# A nanobody against a DUF302 protein

Our target is a DUF302 domain-containing protein from Gammaproteobacteria. The site is a surface of beta strands, bordered by loops and part of a helix.

Here is the target: MKASLKSLSDNIAQANDLFYLNNKSLDTVIGIMDKSLRKQGMQAEAISIDCVPLNKKIVFLLHDAKPDQADIAFGNKAGDINSTRQISLSELTVPVILTFMQEYFT

And here is the starting nanobody: QLQLVESGGGLVQPGGSLRLSCEASGFSFISLDNGWYRQAPGKQRELVAFIRYNGGTDYADSVKGRFTISRDNAKNTVYLQMNSLRPEDTAIYYCAALLGIGGLSGTYWGKGTPVTVSS

A model of the two together, with the target as the first chain:
């Protein structure tokens, strides 16, 4: 696992714990895609946060060609994308990730 | 938010050439499949050329040998080089981006750039 993926996944896990404290009815599942995109021919890794009761998910993409930033897709479990963002990894702190979760999942 | 902006359209004589550009912003371009579509007045939008994130290309039969799709990942830009233009190539040309990641998919369209081929 690359250091950037590890750091982001740790921040996401912390944000998820904080989110749960105030949203106990909103089960979320974290998925790490550290090999599957590469098997499909994409030089990237991803992490997802799936909010099961709301049929919503957030996907964070780390592409090798842009190592200092993440691409984020906000969508539903049917696979539709509602919105996207691009942000530097240094800005993807626990409070920022928690804000994304609060804004999209609540 | 992923946005696509086309440019390079215009008026050209039959047999001439144009190069269309489409610049993407708000998402990593190298993760996208891209296409050029066109729509002539009174007709359905049709695929012209397509390039996948891994570099594979496809073309409509009507443009094979005349049009070339390419991409510049450093500039977040996909191009359509159009040679040997004919009056039937007259249309509004739209850039499209397809995002498929983590079980999510979406198609994004530019506003279009008009191309007119006439004497």
């Amino acid at each position: 696992m690359k250091a950037s993926l590890k750091s982001l996944s740790d921040n996401i896990a912390q944000a998820n714990d904080l989110f749960y404290l105030n949203n106990k009815s909103l089960d979320t599942v974290i998925g790490i895609m550290d090999k599957s995109l590469r098997k499909q021919g994409m030089q990237a890794e991803a992490i997802s946060i799936d909010c099961v009761p709301l049929n919503k998910k957030i996907v964070f993409l780390l592409h090798d060609a842009k190592p200092d930033q993440a691409d984020i897709a906000f969508g539903n479990k049917a696979g539709d994308i509602n919105s996207t963002r691009q942000i530097s990894l240094s800005e993807l702190t626990v409070p920022v990730i928690l804000t994304f979760m609060q804004e999209y999942f609540t | 938010q992923l946005q696509l902006v086309e440019s390079g359209g215009g008026l050209v004589q039959p047999g001439g050439s144009l190069r269309l550009s489409c610049e993407a912003s708000g998402f990593s371009f190298i993760s996208l499949d891209n296409g050029w579509y066109r729509q002539a007045p009174g007709k359905q939008r049709e695929l012209v050329a397509f390039i996948r994130y891994n570099g594979g290309t496809d073309y409509a039969d009507s443009v094979k040998g005349r049009f070339t799709i390419s991409r510049d990942n450093a500039k977040n830009t996909v191009y359509l080089q159009m040679n040997s233009l004919r009056p039937e190539d007259t249309a509004i040309y739209y850039c499209a981006a397809l995002l498929g990641i983590g079980g999510l998919s979406g198609t994004y369209w530019g506003k279009g750039t008009p191309v007119t081929v006439s004497s």

Numbering runs sequentially along each chain, with no antibody scheme. Every structure and binding effect here is computed rather than measured. We compare each candidate with the baseline, the best design so far, and mutations carry forward only when their candidate becomes the baseline.

## The binder's CDR3 and CDR1 loops

Arginine in place of Gly103, with aspartate in place of Ser105, weakens predicted binding. Both add charge to CDR3, but neither this candidate nor the start can be placed reliably on the target, so contacts offer no explanation.

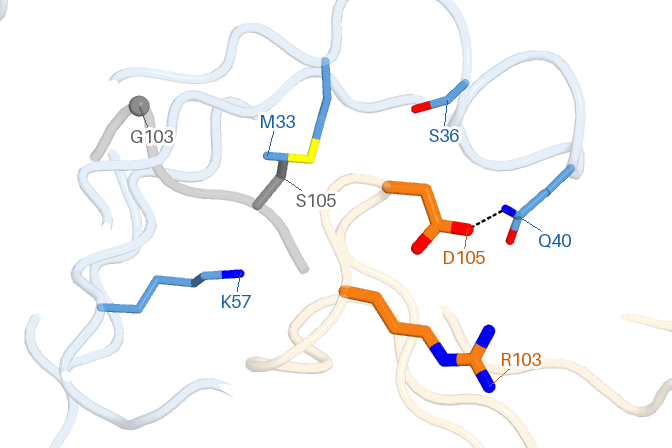
Arginine in place of Gly103 and aspartate in place of Ser105, with old side chains gray, new ones orange, and target residues, including Gln40 and Lys57, blue. Only one of the repeated predictions is pictured each time, with dashes for its possible hydrogen bonds; only those that persist from model to model count as bonds in the text.

Should we adopt asparagine in place of Ser31 and threonine in place of Gly103, we expect the target to be held more weakly. The binding geometry remains uncertain, and we cannot separate the two effects.

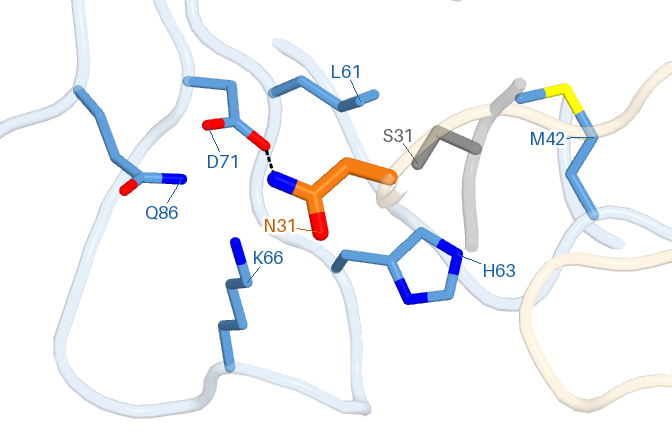
Asparagine in place of Ser31, with target Met42, Leu61 and His63.

Leucine in place of Ile30 is predicted to benefit binding, and gives us a new baseline. We now have a credible complex, with Leu30 resting against target His63. Moving the branch point away from the backbone may let the side chain fit that ring better.

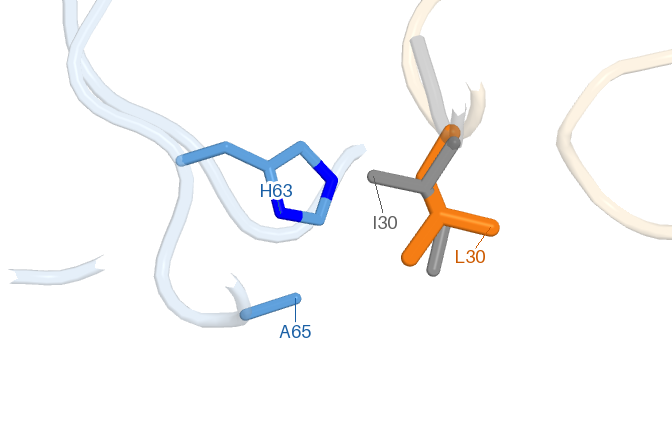
Leucine in place of Ile30, with target His63 and Ala65.

## The target's loops

Next comes tryptophan in place of Ser105, predicted to bind far more loosely than the baseline. The serine forms a backbone-to-backbone hydrogen bond with target Gly79, whereas the candidate has no dependable placement. Such a close approach may leave little room for an indole ring.

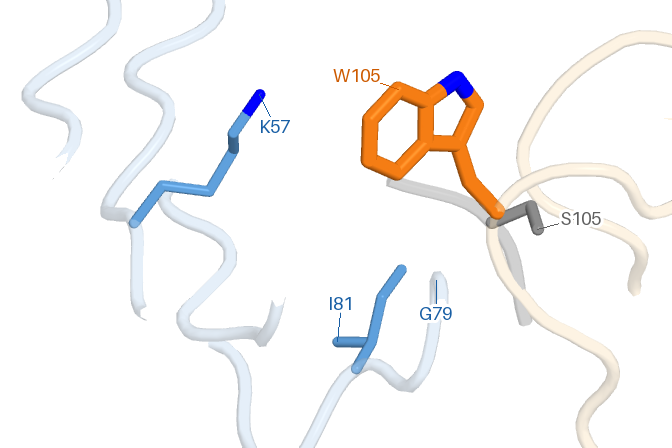
Tryptophan in place of Ser105, with target Lys57, Gly79 and Ile81.

Introduced together, asparagine in place of Leu104 and glutamine in place of Gly106 greatly impair modelled binding. Leu104 sits among target Lys57, Val59, Ala73, Gly75, Asn76 and Ile81, while the binder's Gly106 only grazes the surface. No clear arrangement survives. A polar amide plausibly suits that largely nonpolar patch poorly, though either mutation could be responsible.

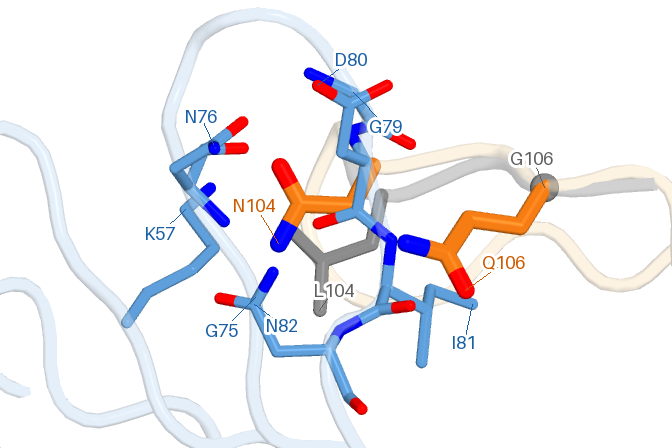
Asparagine in place of Leu104 and glutamine in place of Gly106, with target Lys57, Gly79 and Ile81.

When we put isoleucine in place of Tyr53, in CDR2, the predicted complex is much weaker. The tyrosine lies against target Gly41 and Met42 and hydrogen-bonds to the backbone of Gln40. With isoleucine the placement becomes uncertain, suggesting that a flat ring covers this loop better than a branched chain.

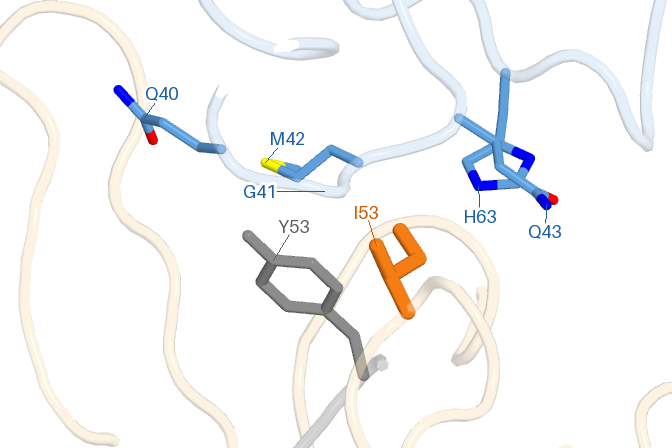
Isoleucine in place of Tyr53, with target Gln40, Gly41 and Met42.

Arginine in place of Gly106 strengthens predicted binding, and we keep it. Where glycine only brushes target Gly79 and Ile81, arginine leans on Ile81 and hydrogen-bonds to its backbone. A long side chain offering both a nonpolar stem and hydrogen-bond donors seems well matched here.

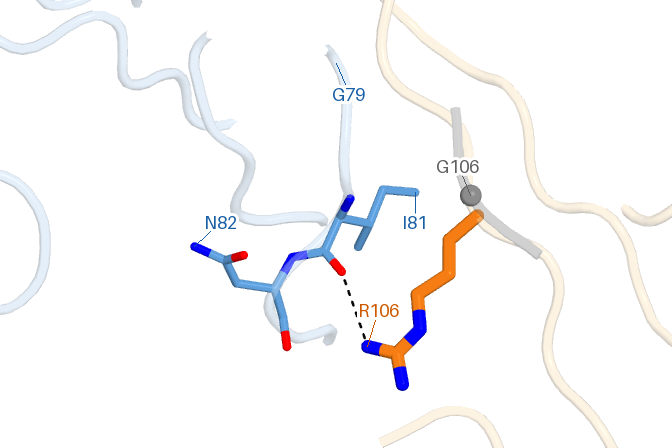
Arginine in place of Gly106, with target Gly79, Ile81 and Asn82.

Should we take glycine in place of Leu104, the expected hold on the target is far weaker. Leucine touches target Lys57, Val59, Gly75, Gly79 and Ile81, and without it no convincing complex emerges. Glycine probably leaves that patch uncovered, and may also loosen CDR3.

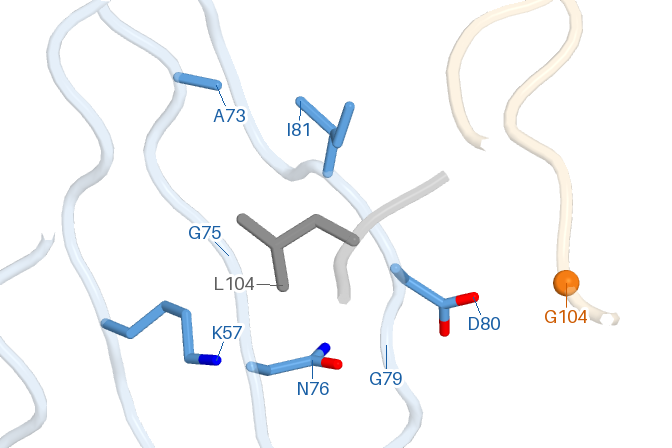
Glycine in place of Leu104, with target Lys57, Gly75 and Ile81.

Aspartate in place of Ser31 is predicted to be highly detrimental. Serine sits against target Met42, while the aspartate candidate cannot be positioned with confidence. Burying a charge beside methionine would likely cost favorable contact with water.

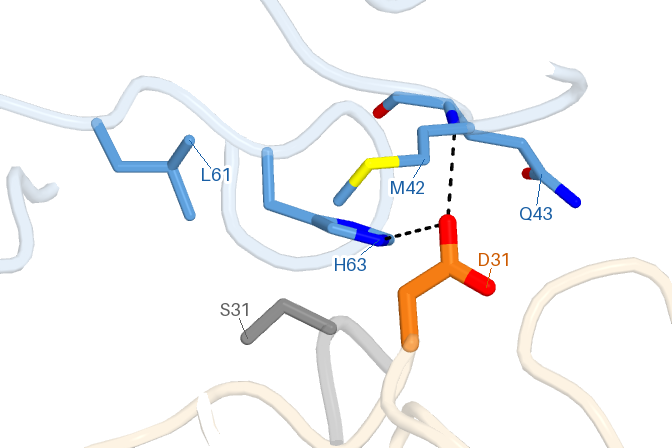
Aspartate in place of Ser31, with target Met42, Leu61 and His63.

## The strand surface and its margins

Now consider asparagine in place of Ser28 with phenylalanine in place of Tyr53: tighter by prediction, so both join the baseline. Asn28 retains a backbone hydrogen bond to target Asp71 and adds contact with His63. The binder's Phe53 still covers target Gly41 and Met42 but gives up the bond to Gln40. That bond appears dispensable, though we cannot say which mutation brings the gain.

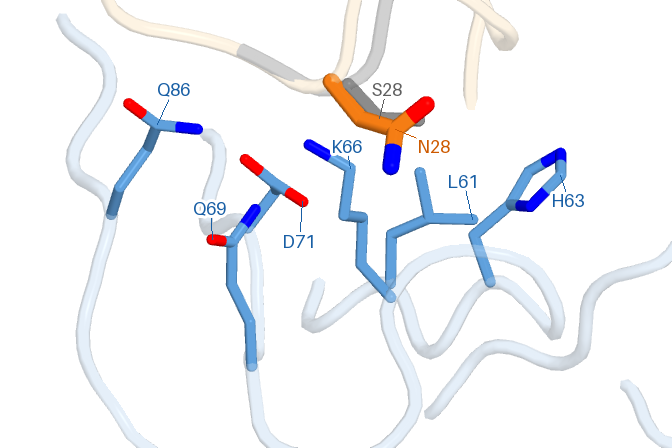
Asparagine in place of Ser28, with target His63 and Asp71.

In this binder, tryptophan in place of Gly102 with leucine in place of Tyr108 severely impairs computed binding. The glycine's backbone hydrogen-bonds to target Lys57, and the tyrosine skims target Ile81 and Thr84. The candidate's geometry is too uncertain to show what replaces those contacts.

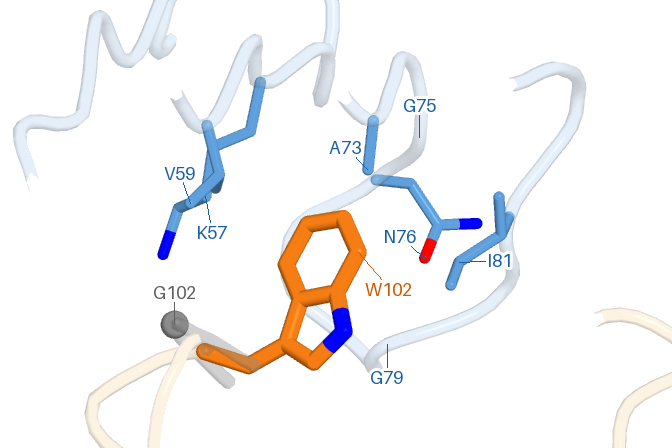
Tryptophan in place of Gly102, with target Lys57, Val59 and Ala73.

With tyrosine in place of Phe27, the modelled complex is much weaker. Phenylalanine lies across target Leu61, Asp71, Ile72 and Thr84, whereas tyrosine meets Thr84 and Gln86. The binder's Gln1 and Leu2 also lose their hydrogen bonds to target Thr84. One added hydroxyl apparently displaces the ring and disturbs the neighboring N-terminus.

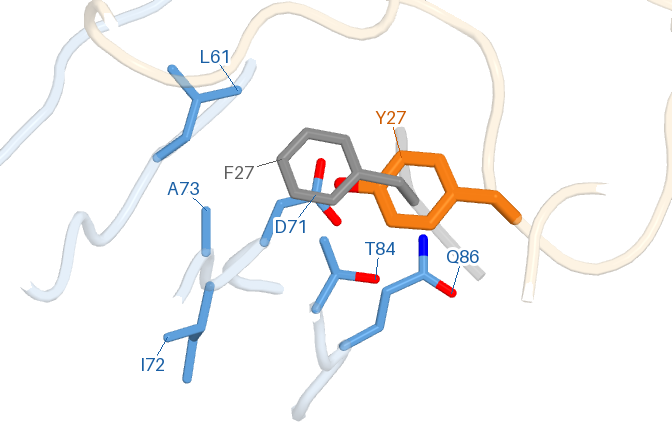
Tyrosine in place of Phe27, with target Leu61, Thr84 and Gln86.

Valine in place of Ser31, with leucine in place of Asn34, strengthens predicted binding, and both carry forward. Val31 keeps target Met42 and adds Leu61, a plausible nonpolar match. Binder position 34 makes no steady contact before or after, but could contribute indirectly. The gain comes although binder Gln1 loses a hydrogen bond to target Thr84, and binder Ile101 leaves target Leu37.

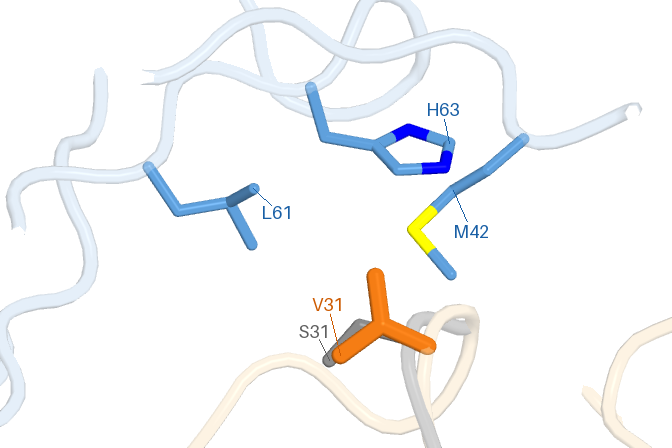
Valine in place of Ser31, with target Met42, Leu61 and His63.

Should we go on to leucine in place of Val31, the target is predicted to be held far more weakly. Leucine reaches target His63 and Asp71 as well as Met42 and Leu61. But the binder's Asn28 and Leu104 lose target His63 and Ala73, respectively, so the extra bulk may disturb the fit elsewhere.

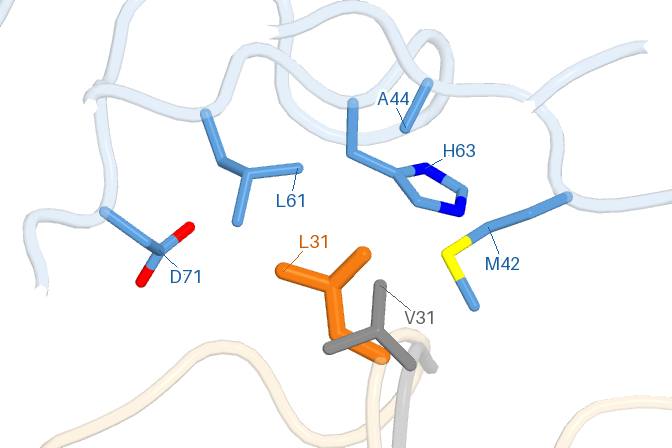
Leucine in place of Val31, with target Met42, Leu61, His63 and Asp71.

Tryptophan in place of Gly102, this time alone, is computed to be strongly detrimental. The backbone hydrogen bond to target Lys57 gives way to packing against Lys57, Val59, Ala73 and Gly79. The nanobody shifts, and although CDR1 gains contacts, its Leu104 loses target Lys57, Val59 and Ala73. Tryptophan seems to compete with that leucine for the same patch.

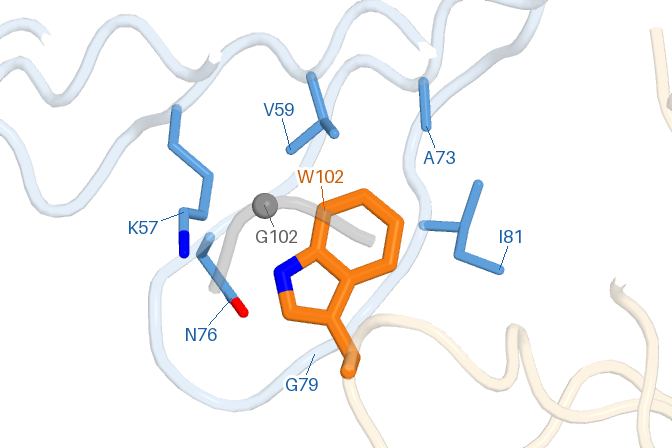
Tryptophan in place of Gly102, with target Lys57, Val59, Ala73 and Gly79.

## Along the target from Gly79 to Gln86

Here is tyrosine in place of Phe27 with lysine in place of Tyr108: probably far looser, according to the prediction. Phenylalanine's contacts with target Leu61, Asp71 and Thr84 give way to an unresolved arrangement. We have seen that the added hydroxyl is costly alone, so the lysine's share is unclear.

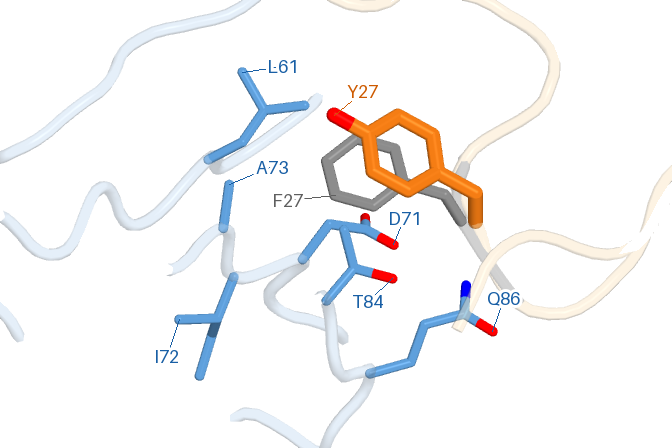
Tyrosine in place of Phe27, with target Leu61, Asp71 and Thr84.

Brought in together, histidine in place of Phe27 and tyrosine in place of Val31 sharply impair predicted binding. Histidine hydrogen-bonds to target Thr84 but leaves Leu61 and Asp71. Tyrosine trades target Met42 for His63 and a hydrogen bond to Asp71. The binder's N-terminus also loses its bonds to target Thr84, and the new polar contacts apparently cannot repay these losses.

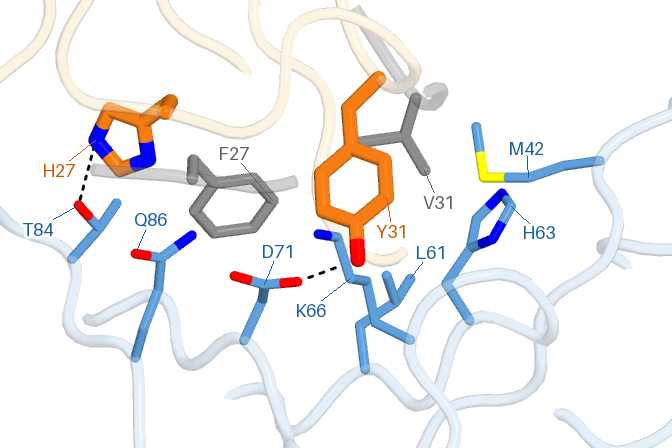
Histidine in place of Phe27 and tyrosine in place of Val31, with target Leu61, Asp71 and Thr84.

When we introduce tyrosine in place of both Gly26 and Ser105, the computed complex is far weaker. The glycine lightly touches target Thr84 and Gln86, and the serine's backbone pairs with target Gly79. With the two rings we get no trustworthy placement, perhaps through crowding at either position.

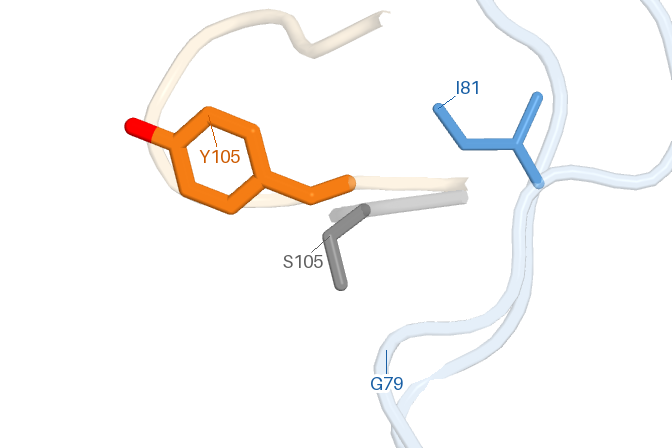
Tyrosine in place of Ser105, with target Gly79 and Ile81.

Isoleucine in place of Leu104, with lysine in place of Arg106, greatly weakens predicted binding. Isoleucine loses target Ala73 and Gly75. Lysine gains a salt bridge with target Asp80 but lacks arginine's hydrogen bonds to the backbone of Ile81 and Asn82. Both mutations look conservative, which suggests that shape matters beyond charge and hydrophobicity, though their effects are entangled.

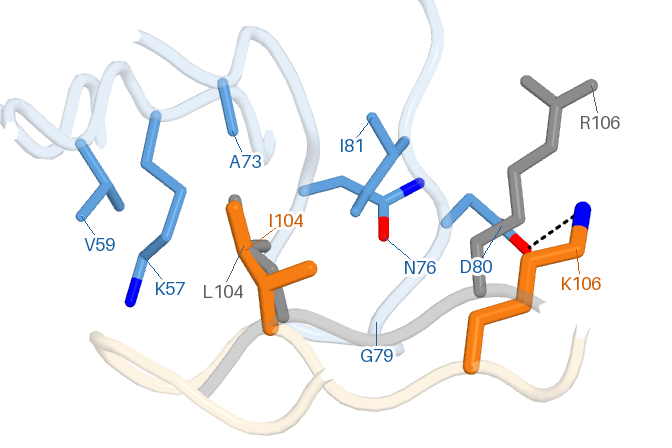
Isoleucine in place of Leu104 and lysine in place of Arg106, with target Ala73, Asp80 and Ile81.

## The whole interface

The best candidate in the series carries Asn28, Leu30, Val31, Leu34, Phe53 and Arg106. It is predicted to bind far better than the start, with moderate confidence in the modelled interface.

Here is its sequence: QLQLVESGGGLVQPGGSLRLSCEASGFNFLVLDLGWYRQAPGKQRELVAFIRFNGGTDYADSVKGRFTISRDNAKNTVYLQMNSLRPEDTAIYYCAALLGIGGLSRTYWGKGTPVTVSS

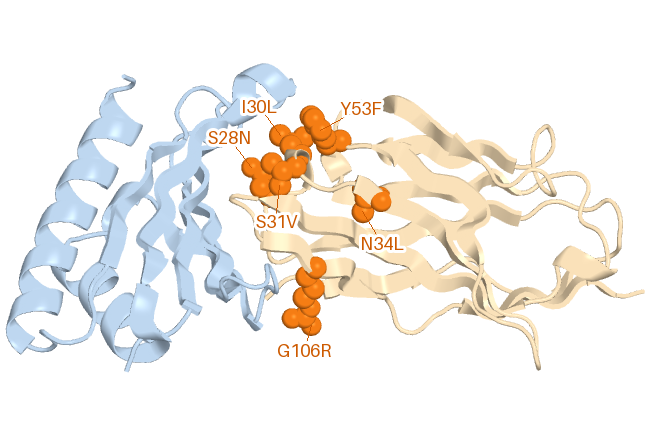
The whole complex, with the target pale blue, the binder pale orange, and side chains that differ from the start as orange spheres.

So what does this target want? In CDR1, the predictions favor phenylalanine at 27 against target Leu61, Asp71 and Thr84, leucine at 30 against target His63, and a compact, uncharged residue such as valine at 31. In CDR2, they favor an aromatic ring at 53 over target Gly41 and Met42. The binder's Asn28, Val31, Leu34 and Phe53 are supported only as members of pairs.

In CDR3, they favor leucine at 104 on the patch around target Val59, Ala73 and Ile81, and arginine at 106 reaching the target's backbone. Binder positions 102 and 105 fare best small, bonding through their own backbones.

What they disfavor is bulky rings at those two positions, a hydroxyl on the ring at 27, negative charge or extra bulk at 31, and new contacts that come at the expense of the binder's Leu104 or its N-terminal hydrogen bonds.